Designing a minibinder against a DUF3806 domain-containing protein

The target is a DUF3806 domain-containing protein from Rheinheimera sp.: MMINTTELQQLMLDSASEAVQYAAEQHQQHLDFSKESVPLLDTMLVKLHLQHKREAISKEHLFTLSHLFGAYLGQIFQQKVGGQWQQLQLGDDNPVICLCHNGKEFPFASVCYNKIVNDVALSVDAYLTQALNNATQ

The starting binder is: MRARRVNRRELREIARRLLRVFRGYFDILLKMFEKAIKSGADDSLAKIILRLLERMEERMERAIERVRRELA

Predicted complex (target, then binder):
Amino acid sequence: MMINTTELQQLMLDSASEAVQYAAEQHQQHLDFSKESVPLLDTMLVKLHLQHKREAISKEHLFTLSHLFGAYLGQIFQQKVGGQWQQLQLGDDNPVICLCHNGKEFPFASVCYNKIVNDVALSVDAYLTQALNNATQ
Amino acid sequence: MRARRVNRRELREIARRLLRVFRGYFDILLKMFEKAIKSGADDSLAKIILRLLERMEERMERAIERVRRELA
Repeated sequence: MMINTTELQQLMLDSASEAVQYAAEQHQQHLDFSKESVPLLDTMLVKLHLQHKREAISKEHLFTLSHLFGAYLGQIFQQKVGGQWQQLQLGDDNPVICLCHNGKEFPFASVCYNKIVNDVALSVDAYLTQALNNATQ
Repeated sequence: MRARRVNRRELREIARRLLRVFRGYFDILLKMFEKAIKSGADDSLAKIILRLLERMEERMERAIERVRRELA
């Protein structure tokens, strides 16, 4: 029964809209929810990685940006192939919000976090492309 | 005047699902604030979280109004 799932989708769109505002205000980048905009996000994440290396960004800031950019990527994915944001209880107390499509979970926020903190060579554009290709089978 | 065929069990389940969704999202926003308070909050981060809280409140009020009308 899919009654009232629209509220979570709307809340995640609100988070994605904050990513657009952050990109405009803090990076002078215009994000328009197109697939073609995602290389701009890759560039911003590289800048954030370099900033974090010079002077550590707080974990709270990284968590917030990862959530916002994950919501942004998920909105693009959802527009192209569908899927639903769901709350998943994975082990302990903190539920995780994840985009789910055809039984698969797409951790867009974690991918953004990983790029900033662990692996600058990771491309979120390439990840999204692979996720979209996997969803269209 | 008003359809009364809505099952009360169905309405209670709808209300519970709405509360779960909003609580889950609020818990994420609260984590952002809790960690920010302990480490000295960035003003721009706080503004983002406050705007998200504001929008969540608006959506919750609308959702509750829909449920309330179905219960009457």

All structures and binding changes here come from a model's assessment of each mutant, and none is measured.

Problem: What follows from changing the binder's R to K at position 17 and K to E at position 31 in helix 1, with R to F at position 66 in helix 2?

Solution: The mutant is a poorer predicted binder, so the starting design remains the baseline. Binder R17 and K31 only graze the target, whereas R66 forms a salt bridge with target E7. The model cannot place the mutant reliably; losing that charge pair is one possible cause.

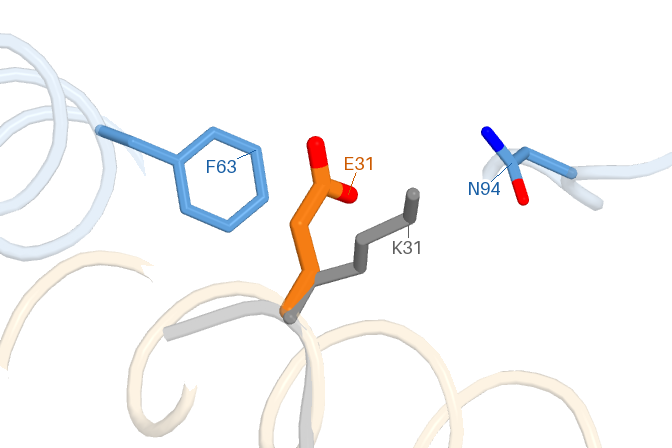
K to E at position 31 is shown near target F63 and N94, with the old side chain gray, the new one orange and target residues blue. In every panel, a dashed line is a polar contact in that particular model; the text follows the consensus of the predictions, so the two can differ.

Problem: How does the binder fare with V to I at position 21, R to Q at position 51 and R to E at position 66?

Solution: These mutations are expected to reduce affinity and are dropped. In the baseline, V21 rests on target L8, while R51 and R66 pair with target E18 and E7. The mutant has no dependable pose, perhaps because neither glutamine nor glutamate complements those negative charges.

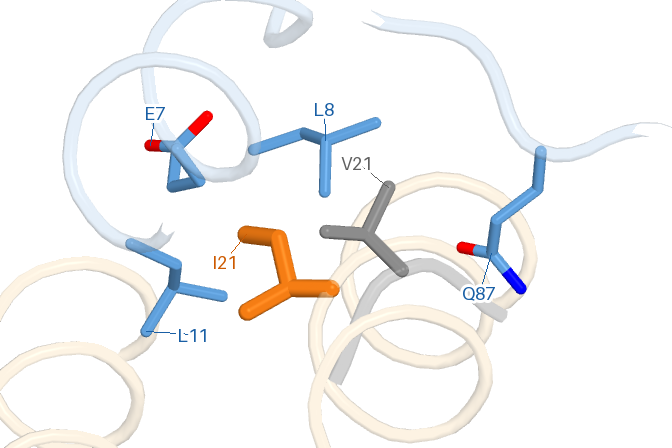
V to I at position 21 appears with target E7, L8, L11 and Q87.

Problem: What does R to G at position 51, in helix 2, do alone?

Solution: It is predicted to impair binding, and the baseline stays. Glycine can supply neither arginine's packing nor its salt bridge to target E18, and it tends to loosen helices. Either effect could explain the mutant's uncertain placement.

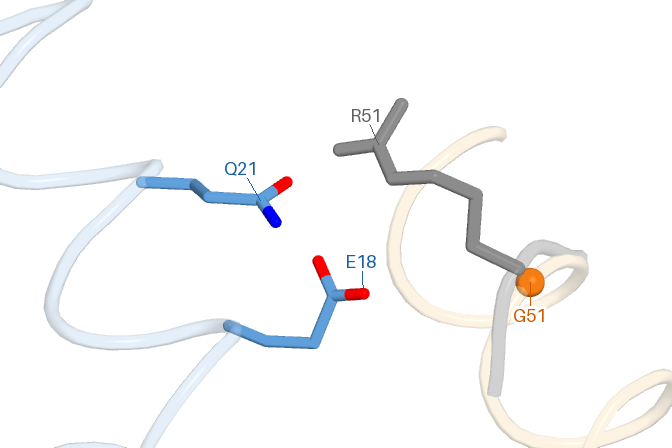
R to G at position 51 is drawn beside target E18 and Q21.

Problem: What about V to A at position 21, Y to N at position 25 and R to K at position 59?

Solution: By the model, this mutant is less likely to bind, and it is set aside with no clear pose. Baseline Y25 packs against target L11 and hydrogen bonds to its backbone and to S15, while binder R59 engages target Q10, L11 and D14. Shorter replacements may miss these partners, though no single mutation can be blamed.

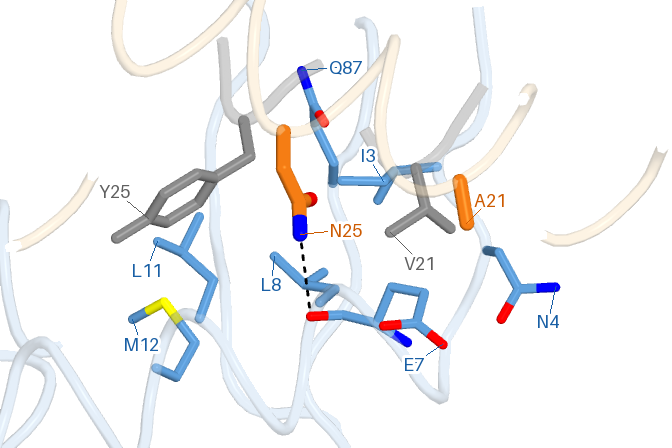
Y to N at position 25 and V to A at position 21 appear near target E7, L8 and L11.

Problem: Does R to G at position 59, in helix 2, help or hurt?

Solution: It is predicted to diminish binding, so arginine stays. That side chain hydrogen bonds to target Q10, lies against L11 and pairs with D14. Removing it, or making the helix more flexible, may be why no convincing pose emerges.

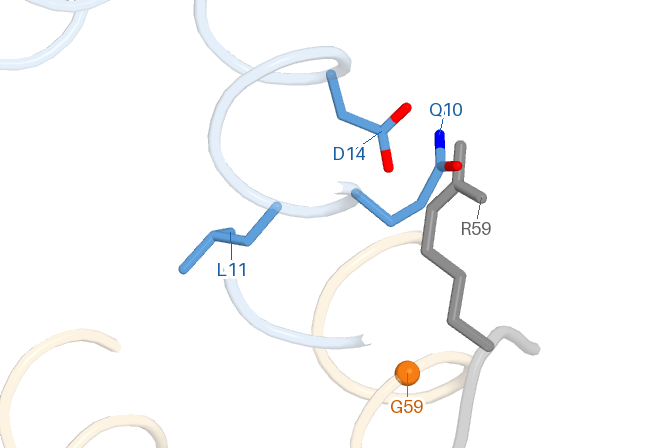
R to G at position 59 is shown with target Q10, L11 and D14.

Problem: What is the effect of R to Y at position 17, in helix 1?

Solution: The result is a poorer predicted binder with no reliable placement, and it is discarded. Binder R17 only brushes target I3, so the contacts do not explain the loss.

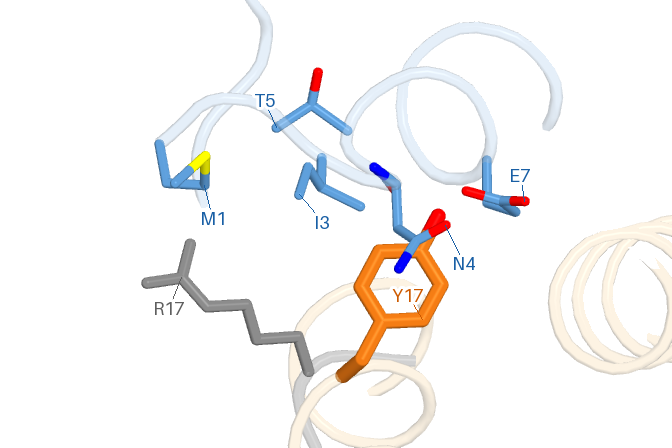
R to Y at position 17 is drawn near target M1, I3, N4, T5 and E7.

Problem: How does helix 1 take R to E at position 20, V to A at position 21 and K to G at position 35?

Solution: The set is predicted to improve binding and becomes the baseline. The binder shifts: position 20 loses its backbone hydrogen bond to target Q87, A21 gains one to target T5, and position 35 nearly lets go of target E60. Binder R23, Y25 and I28 gain packing against target I3, E7 and H67, respectively, while L45 leaves target T64. The benefit may come from this reseating as a whole, since A21 also appears in an earlier, poorer mutant.

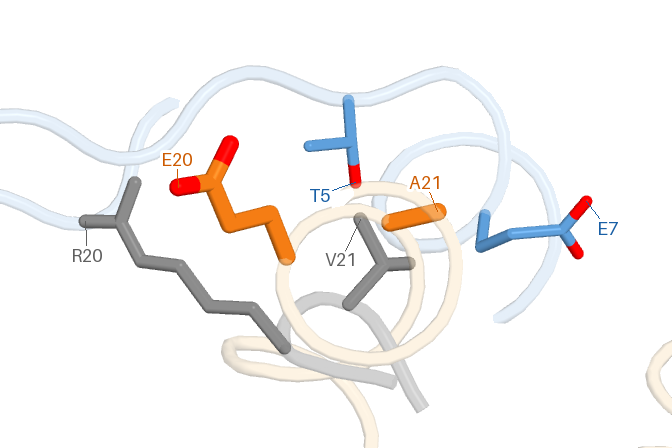
V to A at position 21 and R to E at position 20 appear with target T5 and E7.

Problem: What happens with D to P at position 42, in the loop between the helices?

Solution: This mutation is expected to enhance affinity and is kept. Aspartate hardly reaches target H61, whereas proline's ring settles against it and may also stiffen the turn. Elsewhere, binder R55 gains a salt bridge to target D14, while K38 loses one to target E60 and I28 parts from target I97.

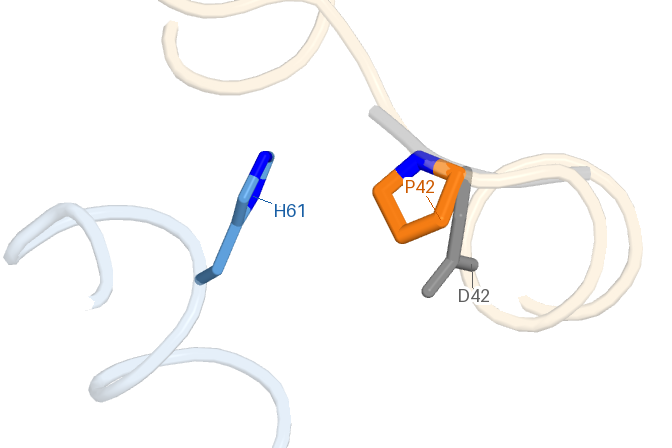
D to P at position 42 is shown beside target H61.

Problem: What comes of I to F at position 28, A to L at position 36, S to E at position 44 and A to R at position 72?

Solution: The mutant is a better predicted binder, and all four mutations carry forward. In helix 1, F28 keeps isoleucine's contacts with target L11, F63 and H67 and adds I3 and I97, while L36 newly reaches target E60 and T64. Binder E44 meets target Q26 as serine does, and R72 makes no lasting contact. Fuller hydrophobic packing plausibly outweighs losses such as binder A21's hydrogen bond to target T5, although no mutation is tested alone.

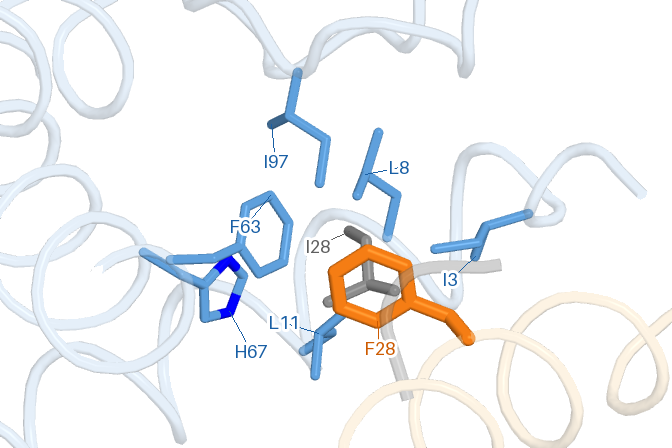
I to F at position 28 is drawn among target I3, L8, L11, F63, H67 and I97.

Problem: How does the design respond to K to R at position 47, in helix 2?

Solution: Predicted binding is essentially unchanged, and the baseline keeps lysine. Both side chains are positive, and neither touches the target consistently.

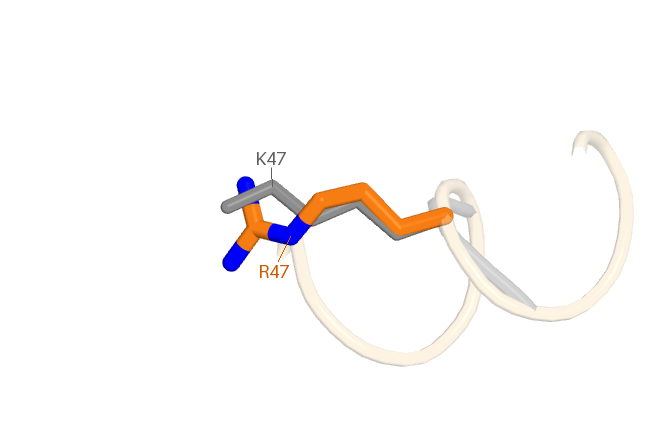
K to R at position 47 is shown with no target residue close enough to draw.

Problem: What do R to I at position 12, G to E at position 24 and Y to V at position 25 do in helix 1?

Solution: Together they are predicted to boost binding, giving a new baseline. Binder E24 lies against target M1, M2 and I3, which glycine only skims. V25 retains target L11 and trades E7 for I3, and binder M56 gains packing on target L11. Position 12 stays off the interface, so closer coverage of the target's N-terminus is a reasonable explanation.

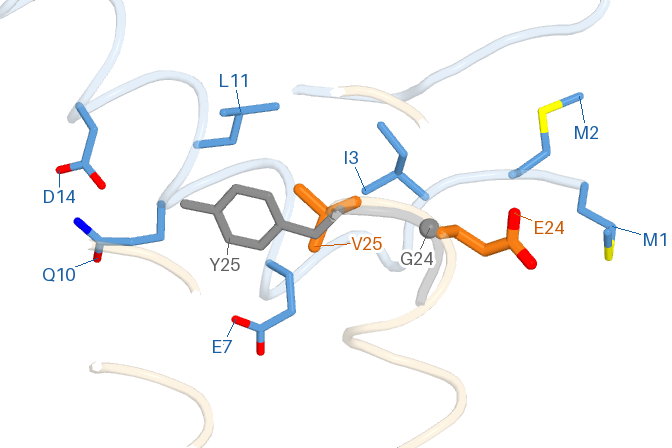
Y to V at position 25 and G to E at position 24 appear with target M1, M2, I3, E7 and L11.

Problem: Where do E to F at position 44, R to G at position 51 and R to Y at position 55, all in helix 2, lead?

Solution: They give a far poorer predicted binder, which is rejected. Both arginine salt bridges to target E18 vanish, and the binder sits differently: position 44 moves from target Q26 to P95, V96 and I97, and Y55 lies among target E18, Y22, H61, T64 and L65. This suggests that the arginines help hold the helix in register.

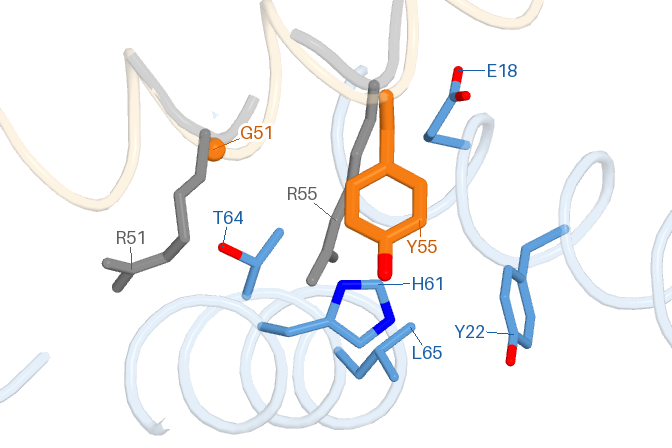
R to Y at position 55 and R to G at position 51 are drawn with target E18, Y22, H61, T64 and L65.

Problem: What if R to Y at position 55 comes with R to M at position 23 and E to T at position 44?

Solution: Affinity is expected to fall sharply, and the baseline stands. Binder R23 has no steady partner and E44 touches target Q26, but R55 packs against target D14 and pairs with E18. No trustworthy pose is found. Losing R55 is a suspect in both tyrosine mutants, though both also alter position 44.

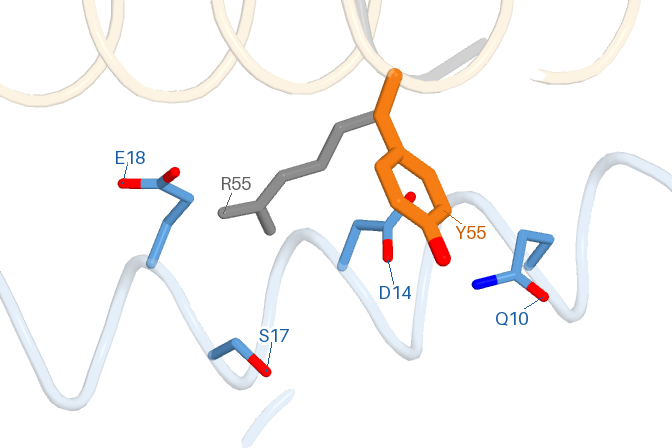
R to Y at position 55 is shown near target Q10, D14, S17 and E18.

Problem: How do L to Q at position 36, E to Q at position 44 and L to R at position 52 play out?

Solution: The model finds this mutant far less likely to bind, and it is not kept. Baseline L36 rests on target E60 and T64, and L52 on target D14 and E18. Arginine might seem suited to those acids, but the site may lack room for it. With three mutations and no settled pose, that remains a guess.

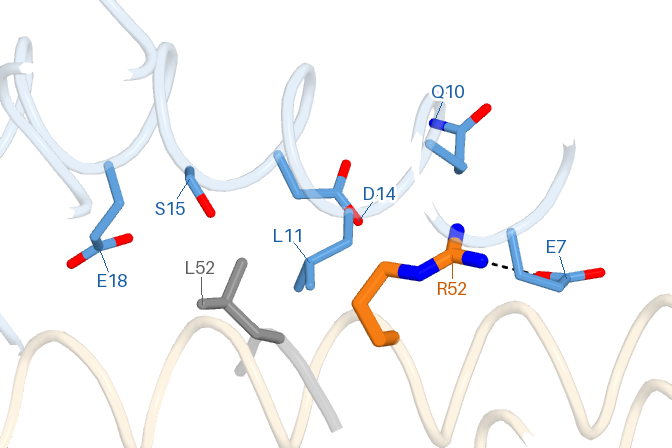
L to R at position 52 appears with target L11, D14, S15 and E18.

Problem: What results from M to E at position 32, I to L at position 48 and I to F at position 49?

Solution: The trio is predicted to impair binding severely and is dropped. Binder M32 covers target F63, T64 and H67, but glutamate keeps only F63. L48 loses target Y22, and although F49 gains target T64, binder V25 and F28 lose target L11 and F63, respectively. Placing a charge in a largely nonpolar patch is a likely cost.

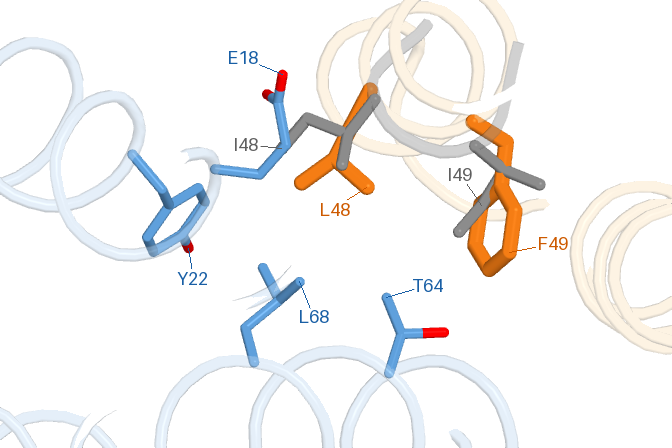
I to L at position 48 and I to F at position 49 are drawn beside target E18, Y22, T64 and L68.

Problem: What about R to Q at position 23, F to L at position 28, E to Q at position 44 and L to A at position 52?

Solution: This is a much poorer predicted binder, so the baseline holds. L28 merely grazes target L11 and I97, in place of phenylalanine's broad contact, and A52 no longer reaches target D14 or E18. Position 23 remains unengaged. Binder Q44 adds hydrogen bonds to target E25 and Q26, apparently too little to offset the lost packing.

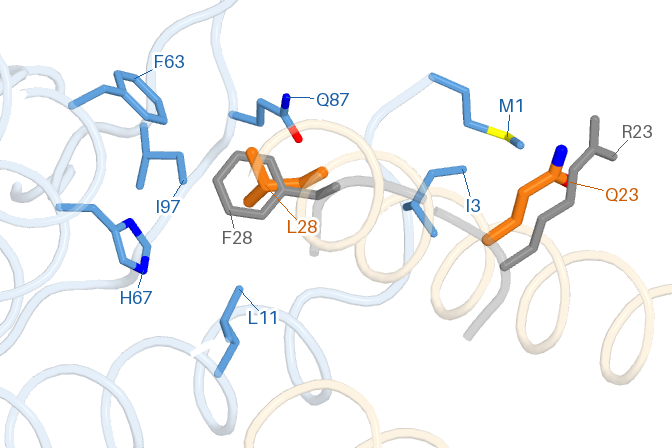
F to L at position 28 and R to Q at position 23 appear with target I3, L11, F63, H67 and I97.

Problem: How does the binder do with F to W at position 28, E to M at position 44 and L to W at position 45?

Solution: The mutations are expected to reduce affinity and are not adopted. W28 loses target I3, M44 adds target Y22, and W45 keeps leucine's partners while hydrogen bonding to target H61. However, binder S39, A41 and I48 lose their contacts with target S58, H61 and Y22, respectively. The bulky tryptophans may push their neighbors off the surface.

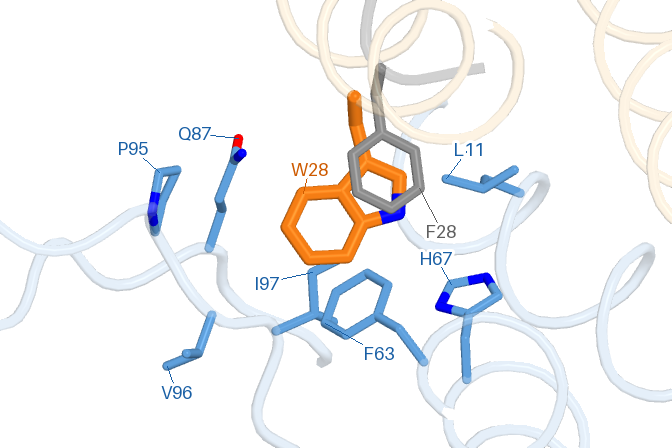
F to W at position 28 is shown among target L11, F63, H67 and I97.

The best design overall, a far better predicted binder than the start, carries I12, E20, A21, E24, V25, F28, G35, L36, P42, E44 and R72: MRARRVNRRELIEIARRLLEAFREVFDFLLKMFEGLIKSGAPDELAKIILRLLERMEERMERAIERVRRELR

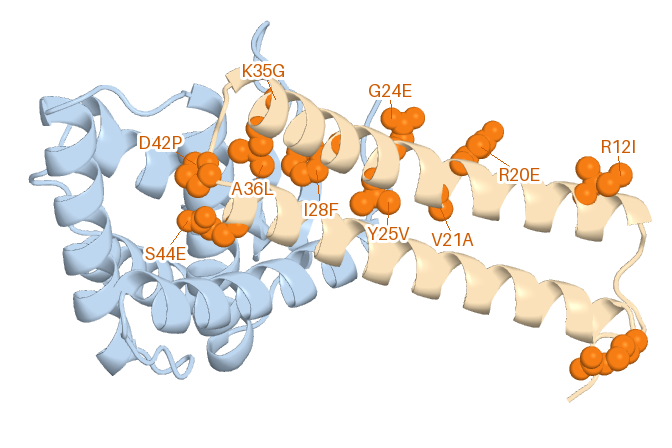
The final complex shows the target in pale blue and the binder in pale orange, with side chains that differ from the start as orange spheres.

The predictions favor a hydrophobic face on binder helix 1, with V25, F28, L29 and M32 covering the target patch of I3, L11, F63, H67 and I97. At one end, binder E24 meets the target's N-terminus; at the other, L36 reaches target E60 and T64, S39 hydrogen bonds to target S58, and the loop's P42 rests on target H61.

On helix 2, they favor medium-sized aliphatic side chains: L45 and I48 around target Y22, and L52 against target D14 and E18. Arginines then match the target's acidic helix, with R51 and R55 pairing with target E18, and R59 with target E7.

The model disfavors glycine at binder position 51 or 59 and tyrosine at 17, each tested alone on the starting design. Combined mutants also argue, less directly, against tyrosine at 55, a charge at 32 or 52, smaller side chains at 28 and 52, and tryptophans at 28 and 45.